# Editing an antibody Fv against Streptomyces Sle1_048

The starting design is an antibody Fv whose heavy chain (HC) and light chain (LC) loops sit against a largely helical, positively charged face of the Streptomyces protein Sle1_048. Every structure and binding effect described here is computed rather than measured.

Target sequence: MAITTLAPADYSPAPIADPVTYKEAALLFMETGYPEFQSNLKTVVRKLTRWGTQDGLRTERRGGVDHVSFSDLLEAHARRHPSPGRP

Starting design: VH: QVQLQQSGPRLVRPSQTLSLTCAISGDSVSSRGKDWSWIRQSPSRGLEWLGRTDYDGSWENDYAVSVKSRITVNPDTSRNQFTLQLNSVTPEDTALYYCARLGYSVDAFDIWGQGTLVTVSS VL: QSALTQPASVSGSPGQSITISCTGTSSNNIGNNDVSWYQQHPDKAPKVLLYEVSKRPSGVSSRFSGSKSGNTASLTISGLQAEDQADYHCSSDGKNNSLVFGGGTKLTVL

Modelled complex:
Amino acid sequence: MAITTLAPADYSPAPIADPVTYKEAALLFMETGYPEFQSNLKTVVRKLTRWGTQDGLRTERRGGVDHVSFSDLLEAHARRHPSPGRP
Amino acid sequence: QVQLQQSGPRLVRPSQTLSLTCAISGDSVSSRGKDWSWIRQSPSRGLEWLGRTDYDGSWENDYAVSVKSRITVNPDTSRNQFTLQLNSVTPEDTALYYCARLGYSVDAFDIWGQGTLVTVSS
Amino acid sequence: QSALTQPASVSGSPGQSITISCTGTSSNNIGNNDVSWYQQHPDKAPKVLLYEVSKRPSGVSSRFSGSKSGNTASLTISGLQAEDQADYHCSSDGKNNSLVFGGGTKLTVL
Repeated sequence: MAITTLAPADYSPAPIADPVTYKEAALLFMETGYPEFQSNLKTVVRKLTRWGTQDGLRTERRGGVDHVSFSDLLEAHARRHPSPGRP
Repeated sequence: QVQLQQSGPRLVRPSQTLSLTCAISGDSVSSRGKDWSWIRQSPSRGLEWLGRTDYDGSWENDYAVSVKSRITVNPDTSRNQFTLQLNSVTPEDTALYYCARLGYSVDAFDIWGQGTLVTVSS
Repeated sequence: QSALTQPASVSGSPGQSITISCTGTSSNNIGNNDVSWYQQHPDKAPKVLLYEVSKRPSGVSSRFSGSKSGNTASLTISGLQAEDQADYHCSSDGKNNSLVFGGGTKLTVL
């Protein structure tokens, strides 16, 4: 049994392991070659931010800027595009 | 229910600054995944996007090239509003000015202010 | 000069289908960009009809549909009704994180 179920009621959540801003994530998605990410950077940022909220992805603020797990965004993409590996 | 309420003067003299305010209710100017834009409309030019302010962890602005040297769009989080300042106006800036939200669940301008007809003339 | 080209006017009779085009220009290619469509009645603010080429917001009739092929997006209105008489505007991404609109199309229902 995990210690978390027997410990005090409140834990601080673990830090996000692979944190990115939505802008950083957008730049990485634009490098993938998928046509839907070959638009304005602002539009790609908006798409990813929308996915993050629709899917309830966890964020952390660092230096006044929200960060999200890049792996979570990759999974959000995969949920919307079941065959994401095809160029 | 989200509403955008515009205010500001309707007559501006050439060379002066046009200033408009858009007050937001039912949403926050600092909401992520949205932007807060000014768009104007005239018979000769149709709809013309002017610029935006948005918050993605920091405040950013983007402006149309045609007005970039003269325009400022500012958020005001304490009053939950955003403003347009357009410097050095000429009669060609006469138009119906709208503020609009680029929506969260709808990736388009889904909420518009009521519009302000601004006349630039002596 | 609009960044996107639309016909200045189109007309149709009640019950017919009509299509309004929105074509990128040499200065603003639509390409892979999303396209939005707005309906505007006289003295009213525009109202979004479609976003991301073909998606309808809640409350927009299924009579409105959209498509894109190459550098041209299309808005189709089926079962034309008198209340569809309005101006229609397309919008897409411009350069340098900007947004652009087409010149607008006046639809007359005869």

Binder residues carry the label HC or LC, and numbering runs sequentially along each chain, not by an antibody scheme.

Acidic side chains meet the target's positive charges. HC Asp54 and HC Asp62 pair with target Lys42, HC Glu60 with target Lys23, HC Asp107 with target Arg46, LC Asp34 with target Lys47, and LC Glu52 with target Arg50. HC Arg32 reverses the pattern by pairing with target Asp66. In CDR-H3, HC Leu102 rests on target Arg46 and HC Tyr104 lies along target Arg50, Thr53 and Gln54, while CDR-L3 hydrogen bonds to target Asn40, Lys42 and Thr43.

Each trial edits the current lead, the best design so far.

## Trial 1: LC N97W

Applied to the starting design, LC N97W is predicted to disfavor binding. LC Asn97, in CDR-L3, lies against target Lys42 and hydrogen bonds to its backbone. The tryptophan cannot be placed reliably, so its contacts are unknown, but a bulky indole is plausibly a poor substitute for a compact amide so near the target's main chain. Asparagine stays.

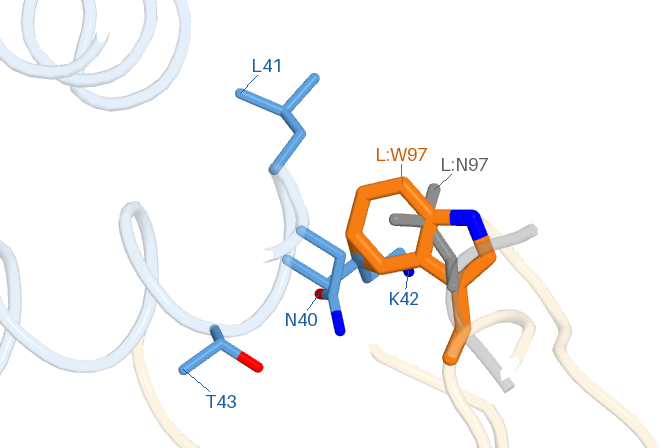
LC N97W beside target Asn40, Leu41, Lys42 and Thr43, with the old side chain gray, the new one orange and target residues blue. Here and below, any dashes link polar atoms that lie close in one sampled model; the text follows the consensus of the predictions, so the two can differ.

## Trial 2: LC D93S

Predicted affinity after LC D93S stands above that of the starting design. In CDR-L3, the aspartate rests against target Asn40 and hydrogen bonds to target Thr43; serine keeps only the hydrogen bond. New hydrogen bonds link LC Asn33 to target Ser39 and the backbones of HC Gly33 and HC Gly103 to target Arg46, although HC Tyr55 loses its bond to target Arg61.

The aspartate has no salt bridge to repay the cost of partly burying its charge, which may be why a neutral hydroxyl serves better. LC D93S is carried forward.

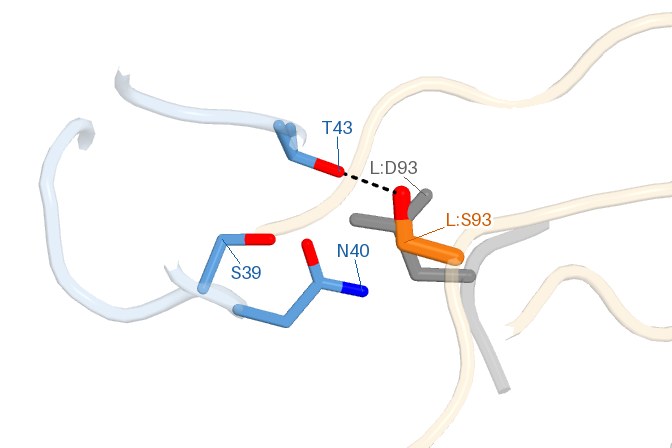
LC D93S with target Ser39, Asn40 and Thr43.

## Trial 3: LC N33S

Under LC N33S, the computed affinity moves downward. LC Asn33, in CDR-L1, hydrogen bonds to target Ser39, whereas serine only grazes it. Serine is also polar, but it is probably too short to span this gap. The current lead keeps its asparagine.

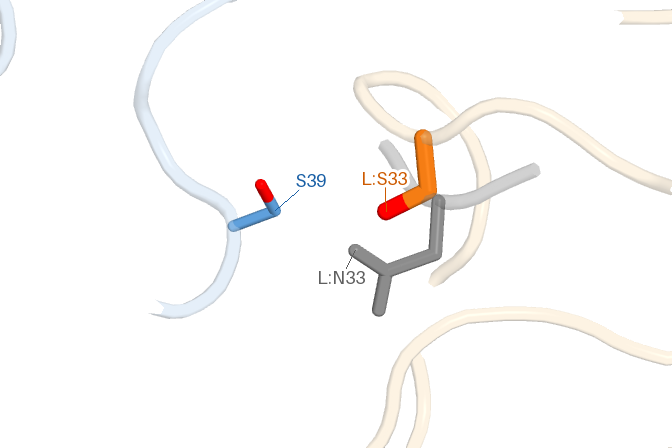
LC N33S with target Ser39.

## Trial 4: LC S93G

With LC S93G in place, binding is expected to decrease sharply relative to the current lead. The serine's hydrogen bond to target Thr43 disappears, and glycine hardly reaches target Asn40. CDR-L1 also loses its hold on target Pro35 and Ser39, and new CDR-H2 contacts with target Arg61, Val65 and Asp66 do not compensate. The serine, which stays, seems to offer more than small size: its hydroxyl may anchor this side of the interface.

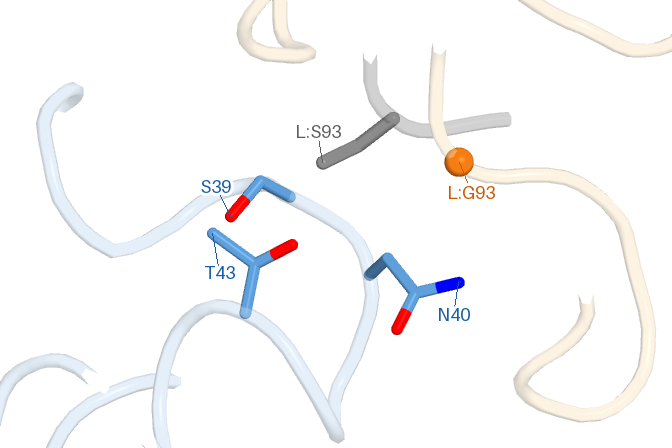
LC S93G with target Ser39, Asn40 and Thr43.

## Trial 5: HC G103E

Applied to the current lead, HC G103E is predicted to favor binding. The backbone of this CDR-H3 glycine hydrogen bonds to target Arg46, while the glutamate makes no lasting contact with the target. Around it, HC Tyr104 trades packing on target Thr53 for target Arg46, and LC Asp34 gains a salt bridge to target Arg50. HC Asp62 loses its bridge to target Lys42, and HC Gly33 its bond to target Arg46.

These mixed changes do not clearly explain the gain. Extra negative charge near a basic surface may help, as may a less flexible loop. HC G103E joins the current lead.

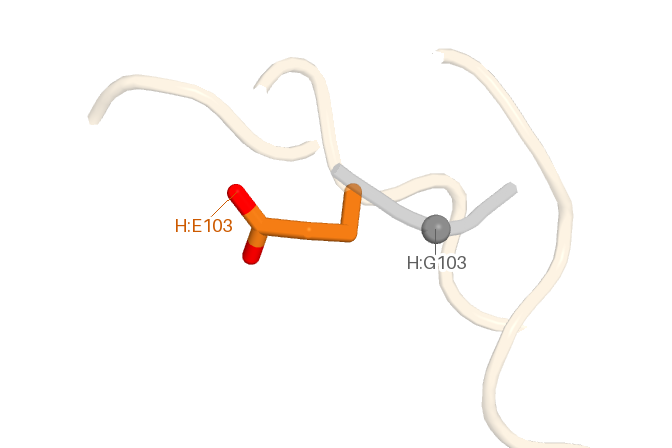
HC G103E, with no target residue close enough to be drawn.

## Trial 6: HC D56E

Modelled affinity after HC D56E stands below that of the current lead. HC Asp56, in CDR-H2, just brushes target Gly64 and Val65. Glutamate finds no stable partner, and HC Arg52 stops packing against target Lys42. Since the charge is unchanged, the extra length may be unsettling the loop. The edit is dropped.

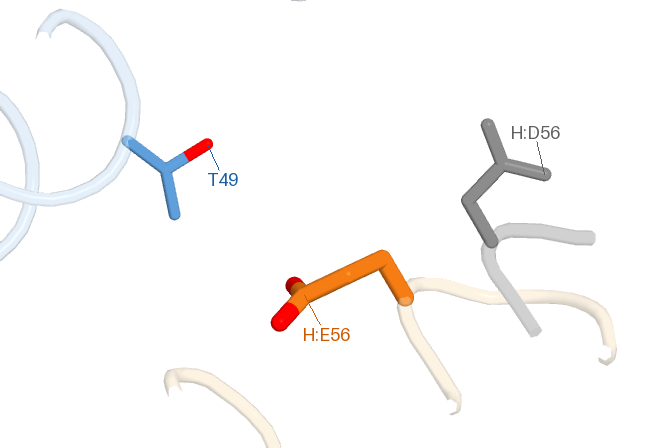
HC D56E with target Thr49.

## Trial 7: LC N97S

Under LC N97S, predicted affinity falls steeply. In the current lead, LC Asn97 hydrogen bonds to the backbones of target Leu41 and Lys42 and leans on that lysine. Serine makes only glancing contact with target Asn40, Leu41 and Lys42. Taken with the tryptophan result, this suggests that the site needs both the reach and the bonding geometry of asparagine, which is retained.

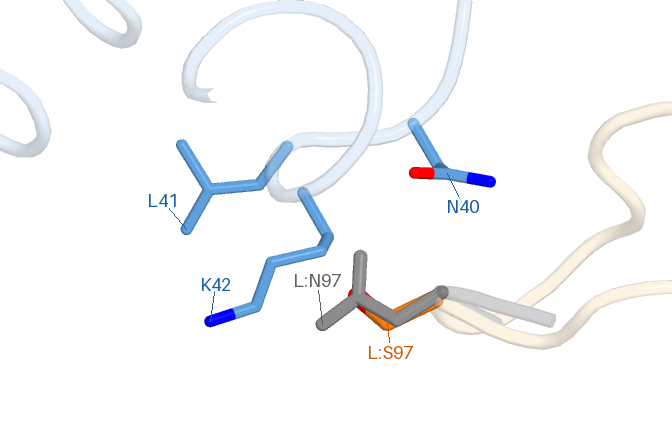
LC N97S with target Asn40, Leu41 and Lys42.

## Trial 8: HC G57S

Once HC G57S is introduced, binding is expected to drop far below that of the current lead. The CDR-H2 glycine skims target Gly64 and Val65, and serine settles against that valine. However, HC Arg32 loses its hydrogen bond to the backbone of target Gly64, and HC Arg52 comes away from target Lys42. The loop may need a shape or a close approach that glycine allows best, so glycine stays.

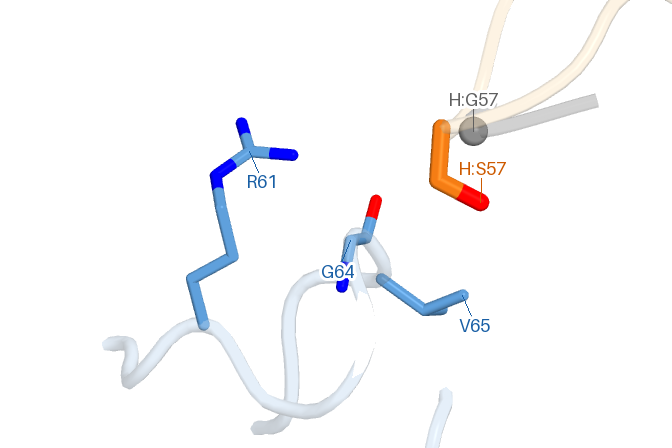
HC G57S with target Arg61, Gly64 and Val65.

## Trial 9: HC A108G

Applied to the current lead, HC A108G favors binding in the prediction. Neither alanine nor glycine at this CDR-H3 position holds a contact with the target, so the effect is presumably indirect. The backbone of HC Tyr104 gains a hydrogen bond to target Arg50, as it has in the starting design, and LC Ser93 adds a bond to target Ser39, while LC Asp34 gives up its bridge to target Arg50. Removing the methyl group may let the loops seat more comfortably. HC A108G is carried forward.

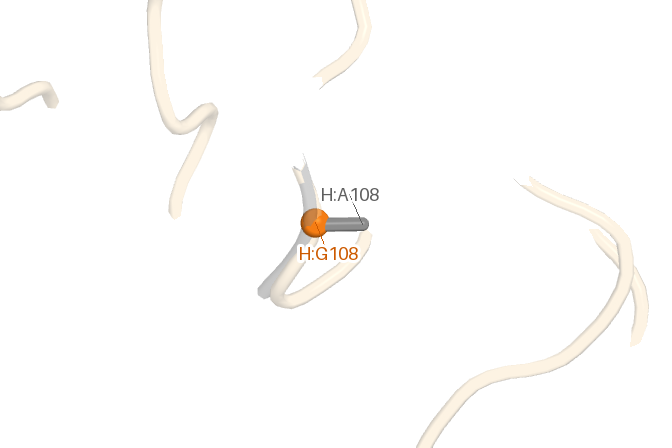
HC A108G, with no target residue near enough to appear.

## Trial 10: HC Y104Q

Computed affinity after HC Y104Q stands far below that of the current lead. HC Tyr104 now lies across target Arg46 and Thr49, with its backbone bonded to target Arg50. Glutamine keeps only the contact with target Arg46. HC Leu102 also leaves that arginine and HC Asp107 releases target Arg50, despite new salt bridges elsewhere. A flat aromatic ring packs well against arginine, and here it probably braces the rest of CDR-H3. Tyrosine stays.

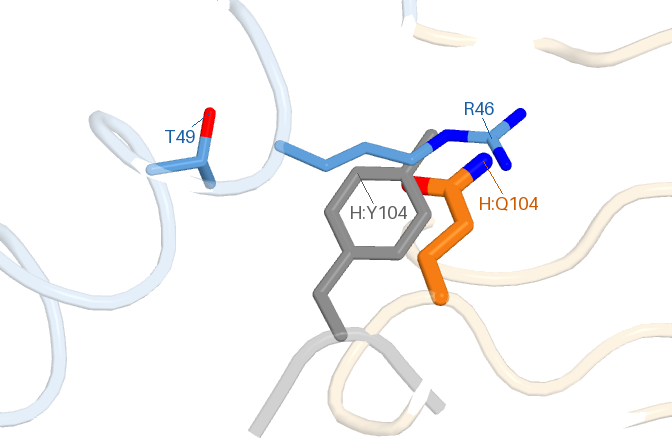
HC Y104Q with target Arg46 and Thr49.

## Trial 11: HC D107E

Under HC D107E, predicted affinity hardly moves. Both acids at this CDR-H3 position form salt bridges with target Arg46 and Arg50, with the packing shifting from target Arg50 to Arg46. HC Asp35 also gains a bridge to target Arg46, to no clear benefit. The long, flexible arginines can apparently accommodate either length of acid. The current lead keeps aspartate.

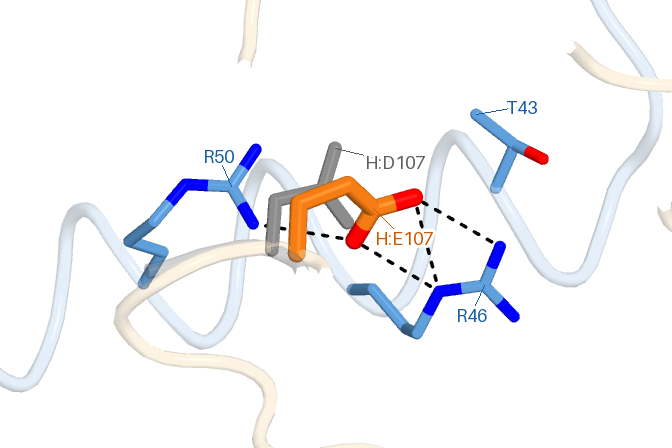
HC D107E with target Thr43, Arg46 and Arg50.

## Trial 12: HC S105R

With HC S105R, binding is expected to stay about level with the current lead. This CDR-H3 serine sits at the fringe of target Arg50 and Gln54, whereas arginine reaches over to rest on target Thr53. Any gain from that packing may be offset by bringing positive charge toward a basic helix. The edit is not kept.

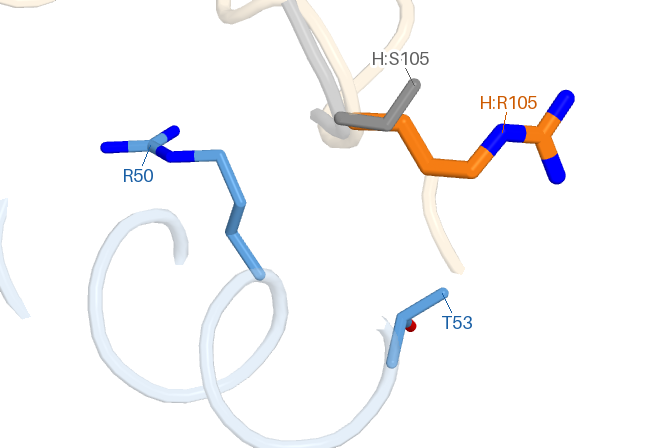
HC S105R with target Arg50 and Thr53.

## Trial 13: HC L102I

Applied to the current lead, HC L102I is predicted to be essentially binding-neutral. Leucine and isoleucine both lie against target Arg46. An arginine's hydrocarbon stem offers a nonpolar surface, and this contact seems indifferent to where the binder's side chain branches. Leucine remains.

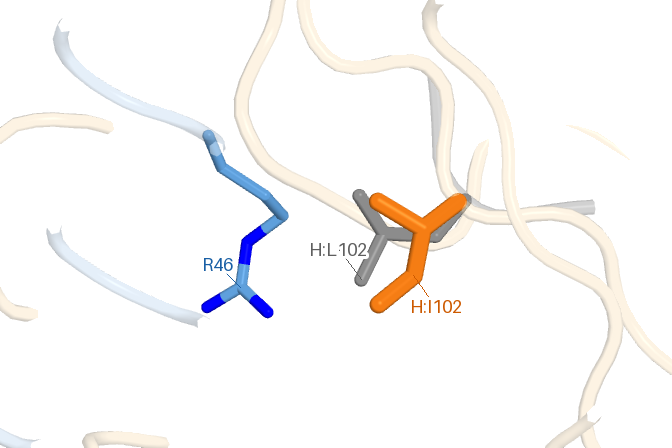
HC L102I with target Arg46.

## Trial 14: HC G57I

Modelled affinity after HC G57I stands far below that of the current lead. Isoleucine presses against target Val65, which glycine only skims, so the contacts alone do not explain the loss. Because a small polar side chain and a larger nonpolar one both fare badly, the likely problem is having a side chain here at all. Glycine is retained.

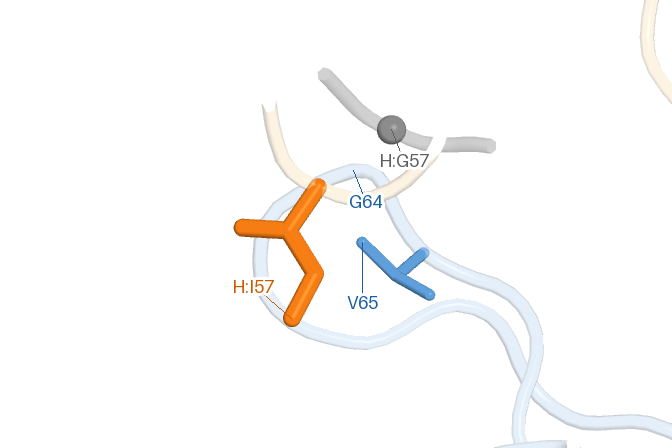
HC G57I with target Gly64 and Val65.

## Trial 15: HC Y104T

Under HC Y104T, computed affinity moves downward. Threonine preserves the tyrosine's packing against target Arg46 and Thr49 and its backbone bond to target Arg50, which may be why it costs less than glutamine. It offers less surface than the ring, however, and HC Arg32 loses its salt bridge to target Asp66. The current lead is unchanged.

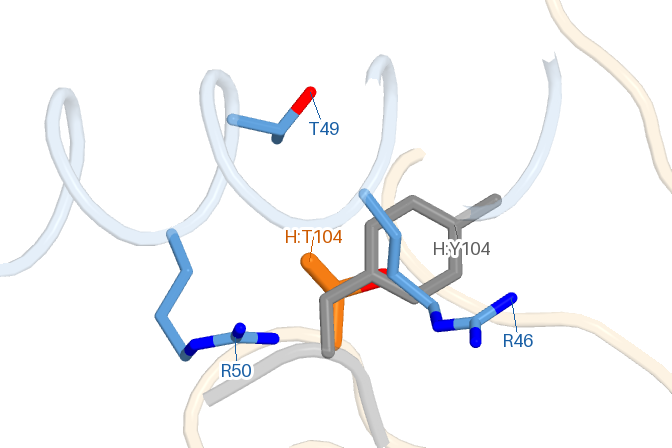
HC Y104T with target Arg46, Thr49 and Arg50.

## Trial 16: LC S93L

Once LC S93L is made, binding is expected to decrease greatly relative to the current lead. LC Ser93 now hydrogen bonds to target Ser39 and Thr43, which a leucine side chain cannot do. The model gives no dependable placement for leucine, so crowding of this polar site is only a plausible explanation. Serine stays.

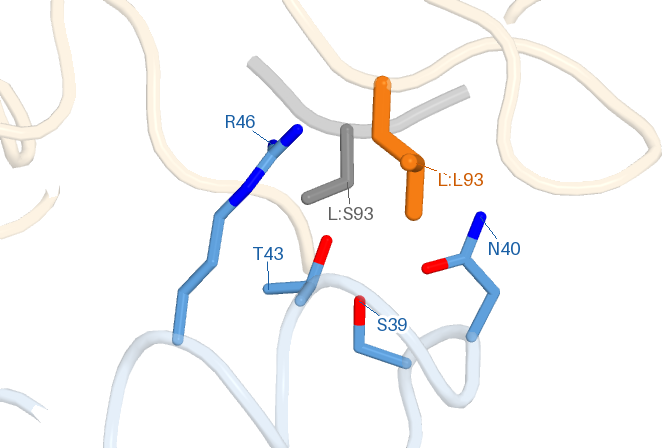
LC S93L with target Ser39, Asn40, Thr43 and Arg46.

## Trial 17: HC G33S

Applied to the current lead, HC G33S leaves predicted binding about the same. At this CDR-H1 position, glycine and serine alike make only faint contact with target Thr49. There appears to be room for a small side chain but no partner for its hydroxyl. The edit is not adopted.

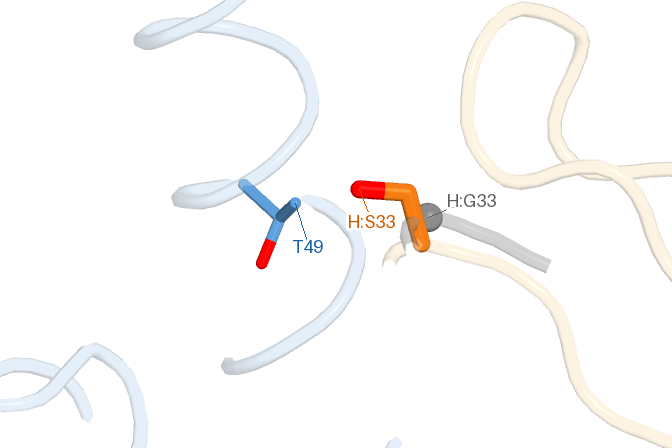
HC G33S with target Thr49.

## The resulting design

The best design overall carries LC D93S, HC G103E and HC A108G, and is predicted to bind far better than the starting design, with a confidently modelled interface.

Final design: VH: QVQLQQSGPRLVRPSQTLSLTCAISGDSVSSRGKDWSWIRQSPSRGLEWLGRTDYDGSWENDYAVSVKSRITVNPDTSRNQFTLQLNSVTPEDTALYYCARLEYSVDGFDIWGQGTLVTVSS VL: QSALTQPASVSGSPGQSITISCTGTSSNNIGNNDVSWYQQHPDKAPKVLLYEVSKRPSGVSSRFSGSKSGNTASLTISGLQAEDQADYHCSSSGKNNSLVFGGGTKLTVL

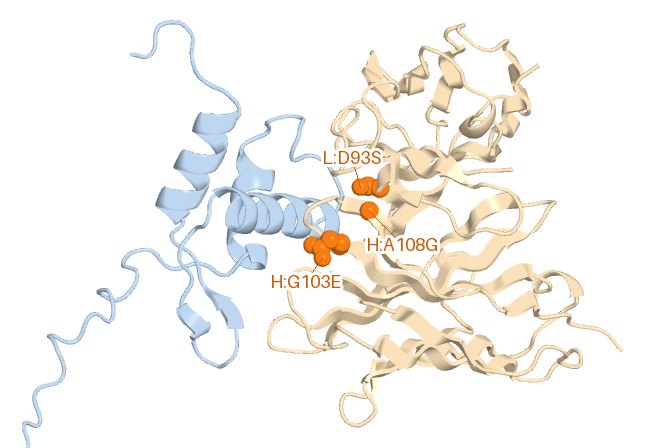
The whole final complex, with the target pale blue, the binder pale orange and the side chains that differ from the start as orange spheres.

## What this target wants from a binder

The predictions favor an acidic surface facing the target's lysines and arginines. In the final model, HC Asp54 and HC Glu60 meet target Lys42, HC Glu60 also reaches target Lys23, LC Asp34 meets target Lys47, and LC Glu52 meets target Arg50. HC Arg32 pairs with the target's acidic Asp66.

Around target Arg46 and Arg50, the favored CDR-H3 has either acid at HC 107, leucine or isoleucine at HC 102, and tyrosine at HC 104. Glutamate at HC 103 and glycine at HC 108 are also preferred, apparently for indirect reasons.

Along target Ser39 to Thr43, the predictions favor neutral polar side chains of well-matched length: serine at LC 93 and asparagine at LC 33 and LC 97. They argue against shortening any of these, adding bulk at LC 93 or LC 97, replacing the ring at HC 104 with a smaller polar group, lengthening HC Asp56, or giving HC Gly57 a side chain, even one that adds a contact.